# Changing a nanobody against an Algoriphagus HPt domain

A tyrosine lies among proline, valine, alanine and leucine on a helical face of the target, an HPt domain-containing protein from Algoriphagus. Polar and charged side chains border this hydrophobic patch.

Target sequence: METPSLHYLKELSCGNKLFEKKILKLLIEELPMEYNTYQQAIDSNNYFWASETVHRIKHKIAFFQMQNALNVTEKHELALRSGKLNFQEEFQDIVAKILKFLPERPE

Starting nanobody sequence: QLQLVESGGGLVQAGGSMRLSCAASGSFGLGRVGWHRQAPGKQRELVAAIDIWGINYDDSVKGRFTISRDNTKNTVYLQMNSLKVEDTAVYYCARPRGLFSDTFYWGQGTQVTVSS

A model of the two together, with the target as the first chain:
Amino acid sequence: METPSLHYLKELSCGNKLFEKKILKLLIEELPMEYNTYQQAIDSNNYFWASETVHRIKHKIAFFQMQNALNVTEKHELALRSGKLNFQEEFQDIVAKILKFLPERPE
Amino acid sequence: QLQLVESGGGLVQAGGSMRLSCAASGSFGLGRVGWHRQAPGKQRELVAAIDIWGINYDDSVKGRFTISRDNTKNTVYLQMNSLKVEDTAVYYCARPRGLFSDTFYWGQGTQVTVSS
């Protein structure tokens, strides 16, 4: 079972704890908001908008060292560009897993 | 637009059981999905909610009601056991518009009437 890790973020930070905290805060604040944008796009059947949002979320998923999740996310992004919902549940599960892993929740 | 349709309500004797279903035309998403109820002359109140972090019940139904969710069928359930006359209300399914949104998609409601 693939699980999120902060190892990659720590490597990128090279011991700079202020940088690490800044990126982590950005992930905690922005990932829920980007997911909300994705959900709104899906609810309105705007699959191009959803695909653009999945692309942005993909860059955040990359911080958690989850290569299989990145592959699934790319497949969902491509499906959305074709007007299809393939991999939607898998993508939502990935986002849920990361949200549960993060140490703080907005609001 | 996402549509929610409740079903399973009706008349039941006190002490009985009933299961409500809420079918969605699309994904419930990751937000806090729930059942609310409104008795005559009262405000609509949350009964049970489920999200990725857990389940919450109103104290008046804890131990008697169970919320569950089946993502493959886009359906949320409310199993109601040991029903009381005080449970009489219109029951509404609600899905937030976003993960932490305070605005919701609502169903039309299903009447539950518990007779003594």
């Amino acid at each position: 079972m693939e699980t999120p890790s902060l190892h990659y973020l720590k490597e990128l930070s090279c011991g700079n704890k202020l940088f690490e905290k800044k990126i982590l805060k950005l992930l905690i604040e922005e990932l829920p908001m980007e997911y909300n944008t994705y959900q709104q796009a899906i609810d309105s059947n705007n699959y191009f908008w959803a695909s653009e949002t999945v692309h942005r979320i993909k860059h955040k998923i990359a911080f958690f060292q989850m290569q299989n999740a990145l592959n699934v996310t790319e497949k969902h992004e491509l499906a959305l560009r074709s007007g299809k919902l393939n991999f939607q549940e898998e993508f939502q599960d990935i986002v849920a897993k990361i949200l549960k892993f993060l140490p703080e929740r907005p609001e | 637009q996402l549509q929610l349709v409740e079903s399973g309500g009706g008349l039941v004797q006190a002490g009985g059981s009933m299961r409500l279903s809420c079918a969605a035309s699309g994904s419930f998403g990751l937000g806090r999905v729930g059942w609310h109820r409104q008795a005559p002359g009262k405000q609509r109140e949350l009964v049970a909610a489920i999200d990725i972090w857990g389940i919450n019940y109103d104290d008046s139904v804890k131990g008697r009601f169970t919320i569950s969710r089946d993502n493959t069928k886009n359906t949320v359930y409310l199993q109601m056991n040991s029903l009381k006359v005080e449970d009489t209300a219109v029951y509404y399914c609600a899905r937030p518009r976003g993960l932490f949104s305070d605005t919701f998609y609502w169903g039309q409601g299903t009447q539950v009437t518990v007779s003594s």

Every structure here is predicted, and every binding outcome is inferred from those structures rather than measured. Residues are numbered sequentially along each chain, not by an antibody scheme.

At the start, the binder's CDR1 loop sets L30 against that tyrosine, target Y35. In CDR2, I52 meets target A96, L99 and K100. In CDR3, R95 forms a salt bridge with target D43, and Y105 hydrogen-bonds to the same aspartate. Each set of changes is made to the best binder so far, called the working design.

## Design 1: F100->Y and T103->D

Within the binder, F100->Y and T103->D increase predicted affinity. In CDR3, Y100 rests on target P32 and P106 as phenylalanine does, while position 103 makes no lasting contact either way. Elsewhere, binder D51 gains a salt bridge to target R105. That may explain the gain, though neither change can be credited alone. Both are carried forward.

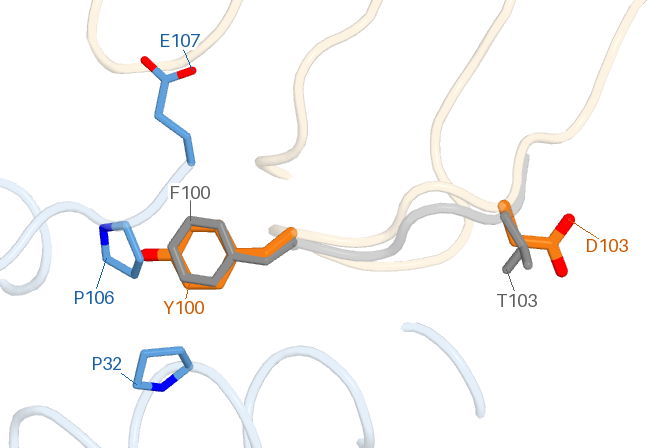
F100->Y and T103->D near target P32, P106 and E107, with old side chains gray, new ones orange and target residues blue. The close-ups each come from a single predicted structure, whose polar contacts are dashed; a bond that most other predictions lack is treated as absent in the text.

## Design 2: G54->Y and R97->K

Modeling suggests that, with G54->Y and R97->K, the binder loses much of its affinity. Beforehand, G54 in CDR2 grazes target R105, and R97 in CDR3 grazes target Q39 and D43. Afterward, no reliable pose emerges. A bulky ring may not fit in glycine's place, but the lysine could also be responsible. Neither is kept.

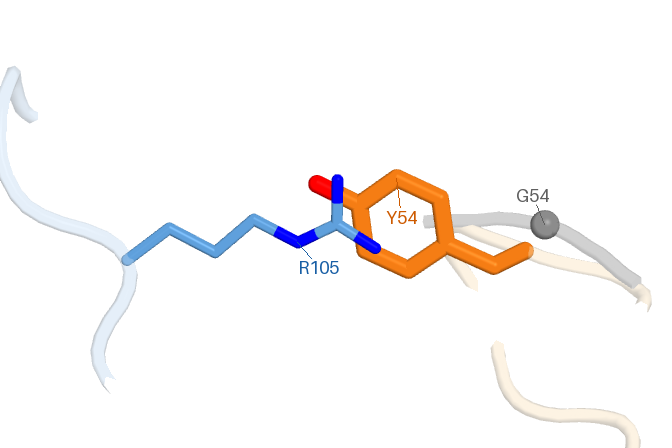
G54->Y overlaid on the working design's pose, beside target R105.

## Design 3: I52->V and Y100->F

I52->V and Y100->F are expected to lower affinity. Valine, one carbon smaller, keeps target A96 and K100 but loses target L99. F100 keeps target P32 but loses P106. Thinner packing at either spot could explain the decline, and the working design stands.

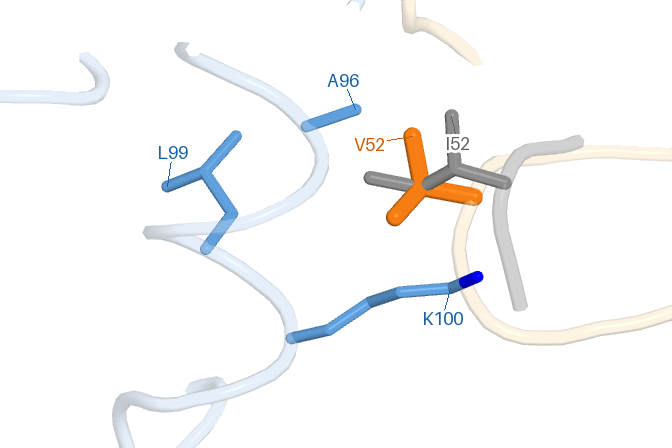
I52->V with target A96, L99 and K100.

## Design 4: G31->P and N56->K

The G31->P and N56->K changes increase the binder's computed affinity. In CDR1, proline lies against target Q39, where glycine has no stable contact. Position 56 in CDR2 stays uninvolved.

New hydrogen bonds join the backbones of binder Q1 and target D43, the binder's L30 backbone and target Y35, and binder N71 and target E89. The salt bridge from binder D51 disappears. Proline restricts the backbone and may settle CDR1, although its effect is not isolated. Both changes enter the working design.

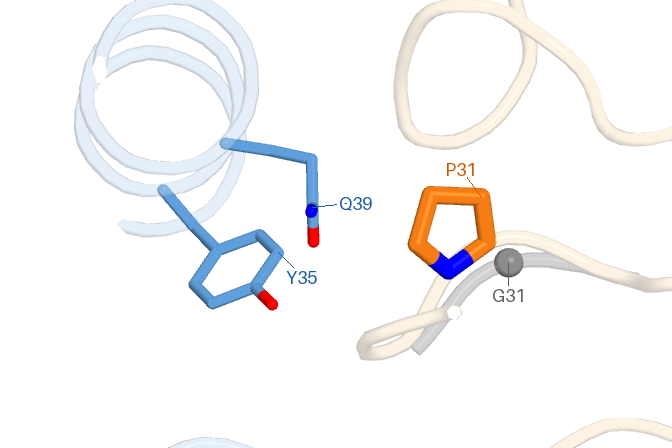
G31->P with target Y35 and Q39.

## Design 5: L30->M and L99->M

Modeling suggests a large loss of affinity upon L30->M and L99->M. Position 30 keeps target Y35, V95 and A96 but trades target Q92 for target L99. Binder position 99, in CDR3, keeps target P32, Y35 and its backbone hydrogen bond to N36, and also reaches target L99. The bond from binder N71 is lost.

Contacts alone hardly explain so large a drop. Flexible methionine may fit less snugly than branched leucine. Both leucines stay.

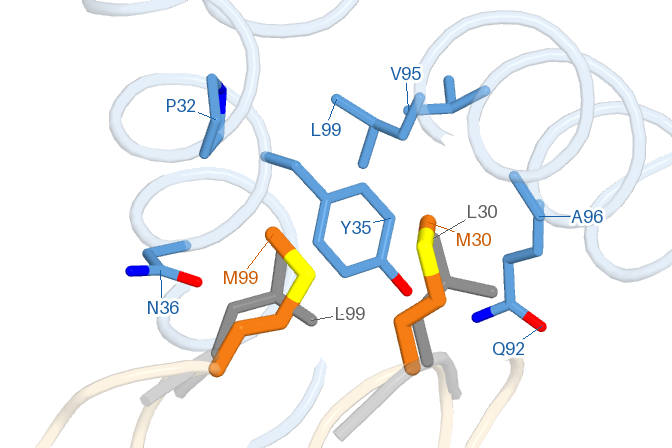
L30->M and L99->M among target P32, Y35, N36, Q92, V95, A96 and L99.

## Design 6: R32->Q and D102->N

R32->Q and D102->N are expected to leave affinity about the same. Each removes a charge, in CDR1 and CDR3 respectively, at a position without steady target contact before or after. Binder N71 again loses target E89, suggesting that this bond matters little. The working design is unchanged.

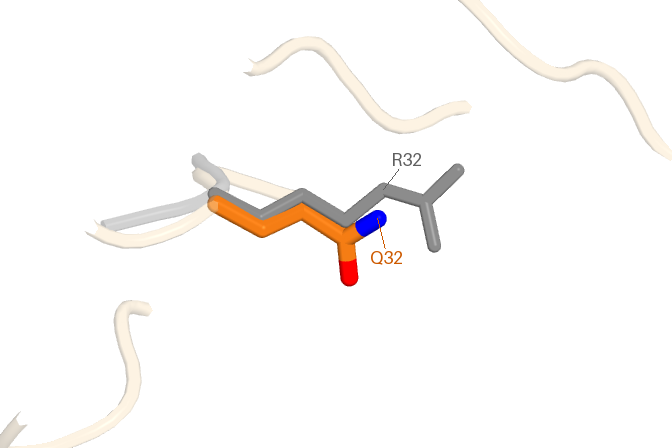
R32->Q, with no target residue near enough to draw.

## Design 7: L30->Y and W53->D

Within the binder, L30->Y and W53->D sharply decrease predicted affinity. The variant cannot be placed with confidence. Tyrosine may crowd the hydrophobic patch that L30 occupies, while aspartate removes the broad CDR2 ring lying against target R105. An opposite charge need not make up for lost packing. Both changes are dropped.

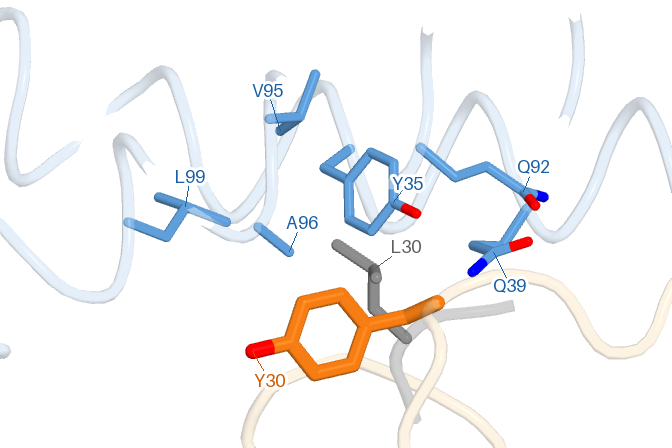
L30->Y with target Y35, Q39, Q92, V95, A96 and L99.

## Design 8: F28->L and D102->N

Modeling suggests that the binder roughly retains its affinity with F28->L and D102->N. Either side chain at CDR1 position 28 only brushes target Q39, and position 102 remains uninvolved. Binder S27 gains a backbone hydrogen bond to target Q39 as binder N71 loses its bond. Both changes seem peripheral, and neither is adopted.

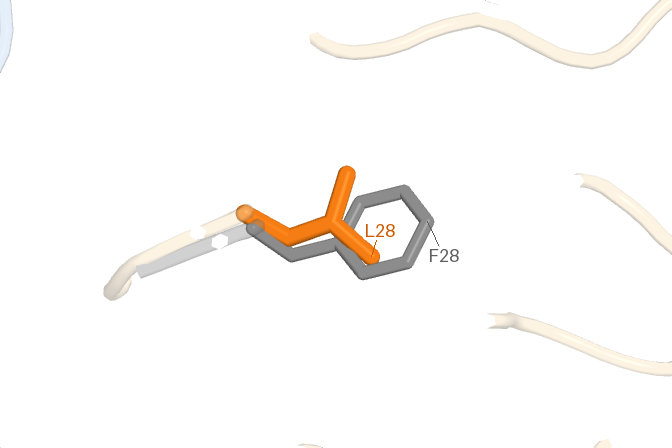
F28->L, with no target residue close enough to show.

## Design 9: Y100->F and F104->Y

Y100->F and F104->Y are expected to leave affinity essentially intact. The ring at 100 keeps target P106 and adds target R105, while CDR3 position 104 makes no steady contact either way. Binder R32 comes near the like-charged target R105, perhaps offsetting the extra packing, and binder N71 loses its bond. The working design stands.

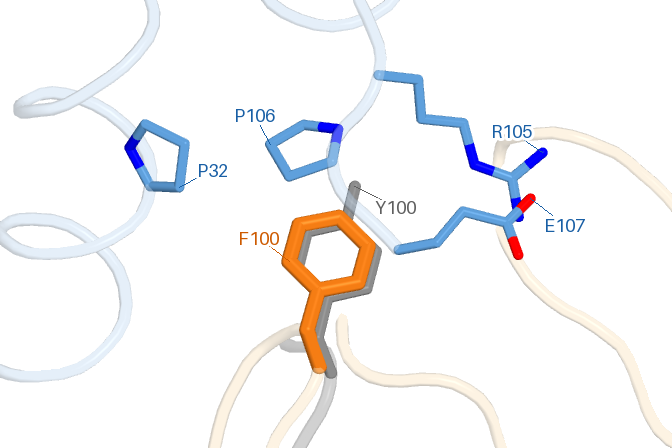
Y100->F with target P32, R105, P106 and E107.

## Design 10: S27->R and G98->P

The S27->R and G98->P changes greatly decrease modeled affinity, leaving no trustworthy pose. In the working design, S27 in CDR1 hydrogen-bonds to target Q92, and G98 in CDR3 skims target N36. Arginine may be too long to preserve that bond, and proline may distort the loop beside binder L99. Neither is kept.

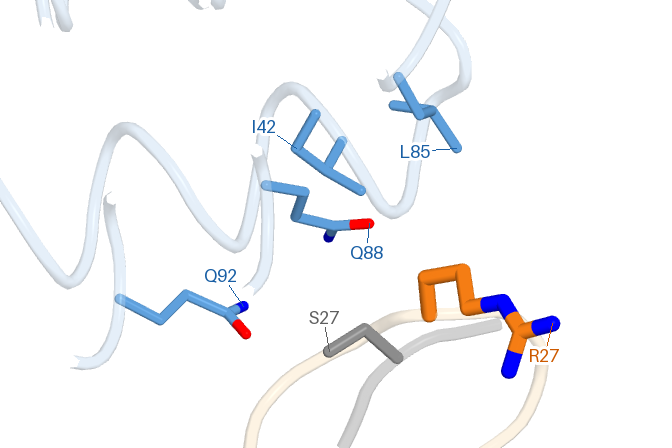
S27->R with target I42, L85, Q88 and Q92.

## Design 11: P31->L and Y100->F

Modeling suggests that the binder loses affinity upon P31->L and Y100->F. Leucine still meets target Q39, but F100 leaves target P106 and only grazes P32. Binder N71 also loses its bond. Since Y100->F is tolerated in design 9, losing proline's rigidity is a plausible cause, though unproven. P31 and Y100 remain.

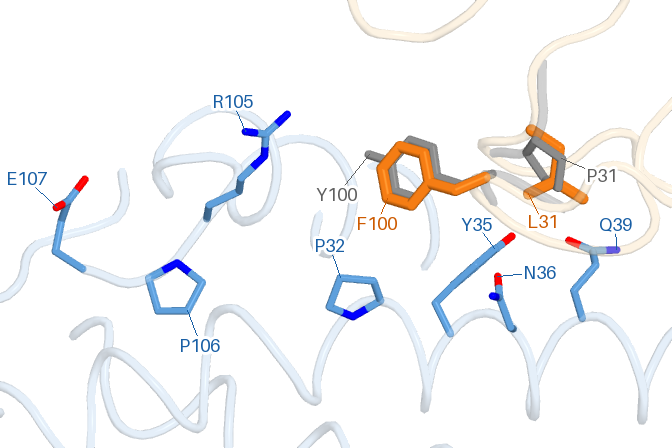
P31->L and Y100->F with target P32, Y35, N36, Q39, R105, P106 and E107.

## Design 12: R97->K and L99->D

R97->K and L99->D are expected to lower affinity severely, and no dependable pose is found. Binder R97 touches the target only lightly, whereas binder L99 covers target P32 and Y35. Burying aspartate's charge there would probably be costly, although R97->K also features in design 2's steep decline. Both are discarded.

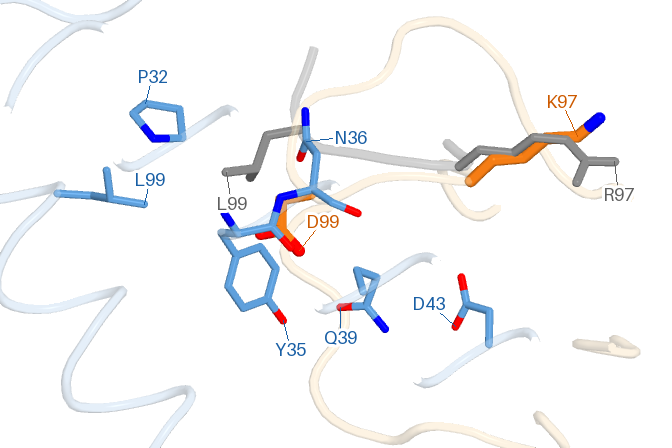
R97->K and L99->D overlaid on the working design's pose, with target P32, Y35, N36, Q39, D43 and L99.

## Design 13: G29->N and L99->M

Within the binder, G29->N and L99->M strongly decrease predicted affinity, and the new pose is uncertain. G29 in CDR1 passes close to target Y35, Q39 and Q92, perhaps leaving little room for a side chain. Methionine again replaces the leucine on target P32 and Y35. Either could be responsible, and neither is retained.

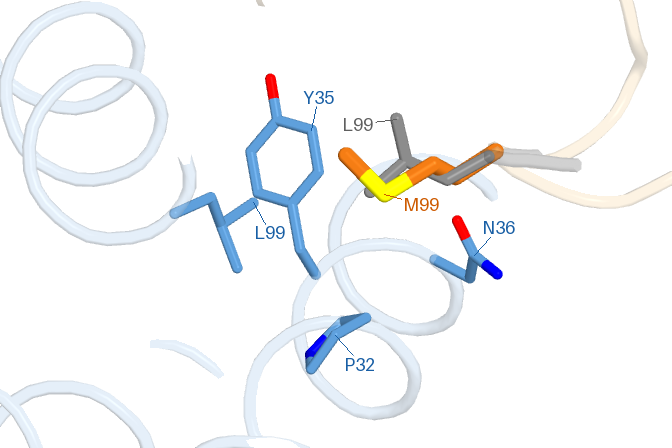
L99->M with target P32, Y35, N36 and L99.

## Design 14: F28->Y and I52->L

Modeling suggests a steep loss of affinity with F28->Y and I52->L. No convincing complex forms, which the old contacts do not readily explain: F28 just brushes target Q39, and I52 rests on target A96 and K100. Moving the side chain's branch point at 52 might spoil that fit. The working design stays.

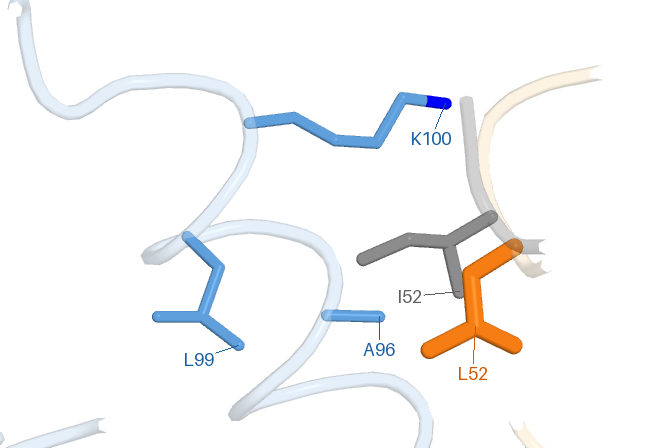
I52->L overlaid on the working design's pose, with target A96, L99 and K100.

## Design 15: L30->M and L99->W

L30->M and L99->W are expected to lower affinity greatly. Both leucines touching target Y35 are replaced, and the binder has no reliable placement. The replacements are hydrophobic too, so shape and size probably matter here. Neither is carried forward.

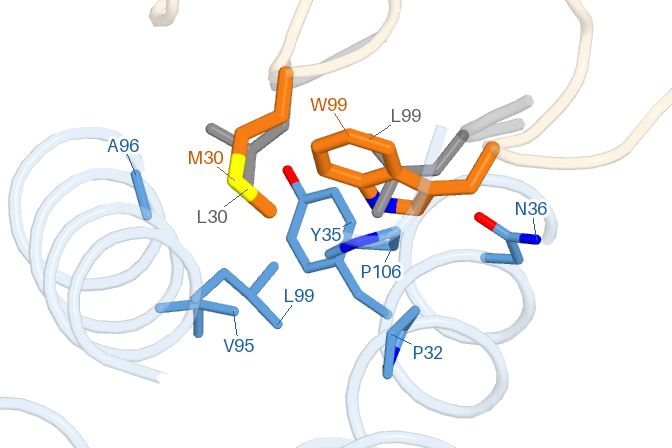
L30->M and L99->W with target P32, Y35, N36, V95, A96, L99 and P106.

## Design 16: I52->V and Y100->F

The I52->V and Y100->F changes leave computed affinity about level. Valine loses target K100 and only grazes A96, but neighboring binder W53 now lies against target A96 and L99 and hydrogen-bonds to the A96 backbone. F100 keeps target P106 and adds R105.

These contacts may compensate, explaining why the pair fares differently than in design 3, which lacks binder P31 and K56. The working design is retained.

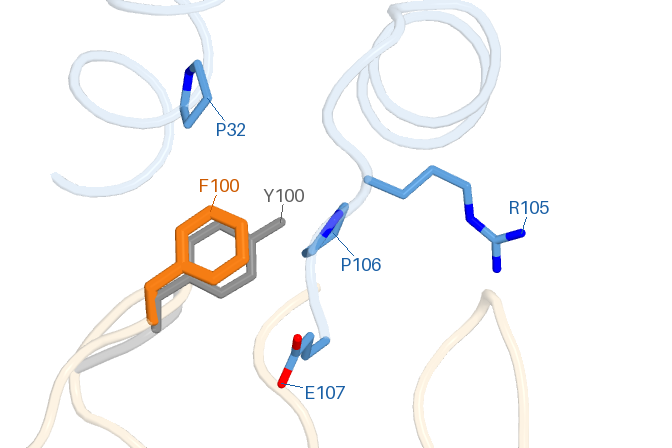
Y100->F beside target P32, R105, P106 and E107.

## Design 17: L30->I and G98->A

Modeling suggests that, upon L30->I and G98->A, the binder loses much of its affinity. Like methionine in design 5, isoleucine trades target Q92 for target L99. Binder A98 presses on target N36, which glycine only skims; binder L99 also gains packing there, and binder N71 loses its bond. The added contacts may come with a poorer fit at 30 or a strained CDR3. Neither change is kept.

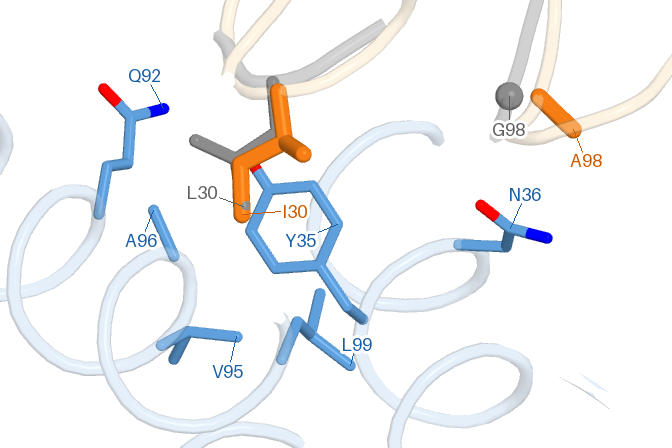
L30->I and G98->A with target Y35, N36, Q92, V95, A96 and L99.

## The final design

Design 4 is the best overall. It carries F100->Y, T103->D, G31->P and N56->K, has a confidently modeled interface, and is predicted to bind better than the start.

Final sequence: QLQLVESGGGLVQAGGSMRLSCAASGSFGLPRVGWHRQAPGKQRELVAAIDIWGIKYDDSVKGRFTISRDNTKNTVYLQMNSLKVEDTAVYYCARPRGLYSDDFYWGQGTQVTVSS

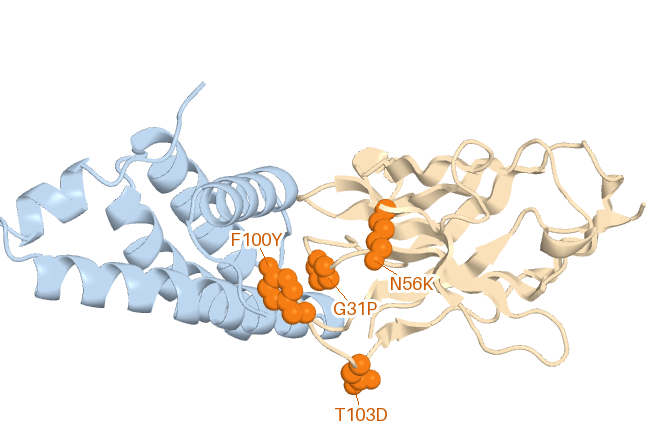
The final complex, with the target pale blue, the binder pale orange and side chains that differ from the start as orange spheres.

## What this target wants from a binder

The predictions favor leucine at binder positions 30 and 99. The first covers target Y35, Q92, V95 and A96, and the second covers target P32 and Y35, while their backbones hydrogen-bond to target Y35 and N36 respectively. Every design replacing either fares far worse, though always with a second change present.

Around this core, they favor proline at 31 against target Q39, isoleucine at 52 against target A96 and K100, and aromatic rings at 53 and 100 for target R105 and P106. Valine at 52 and phenylalanine at 100 are tolerated in some settings. At the polar rim, the favored design keeps a small hydrogen-bonding serine at 27 for target Q92. Binder R95 and Y105 engage target D43, although neither is tested by a change.

The predictions argue against reshaping or charging the core leucines and, less certainly, against leucine at 52, lysine at 97 or replacing binder glycines 29, 54 and 98. Even a conservative change needs checking, because extra contacts do not reliably raise predicted affinity.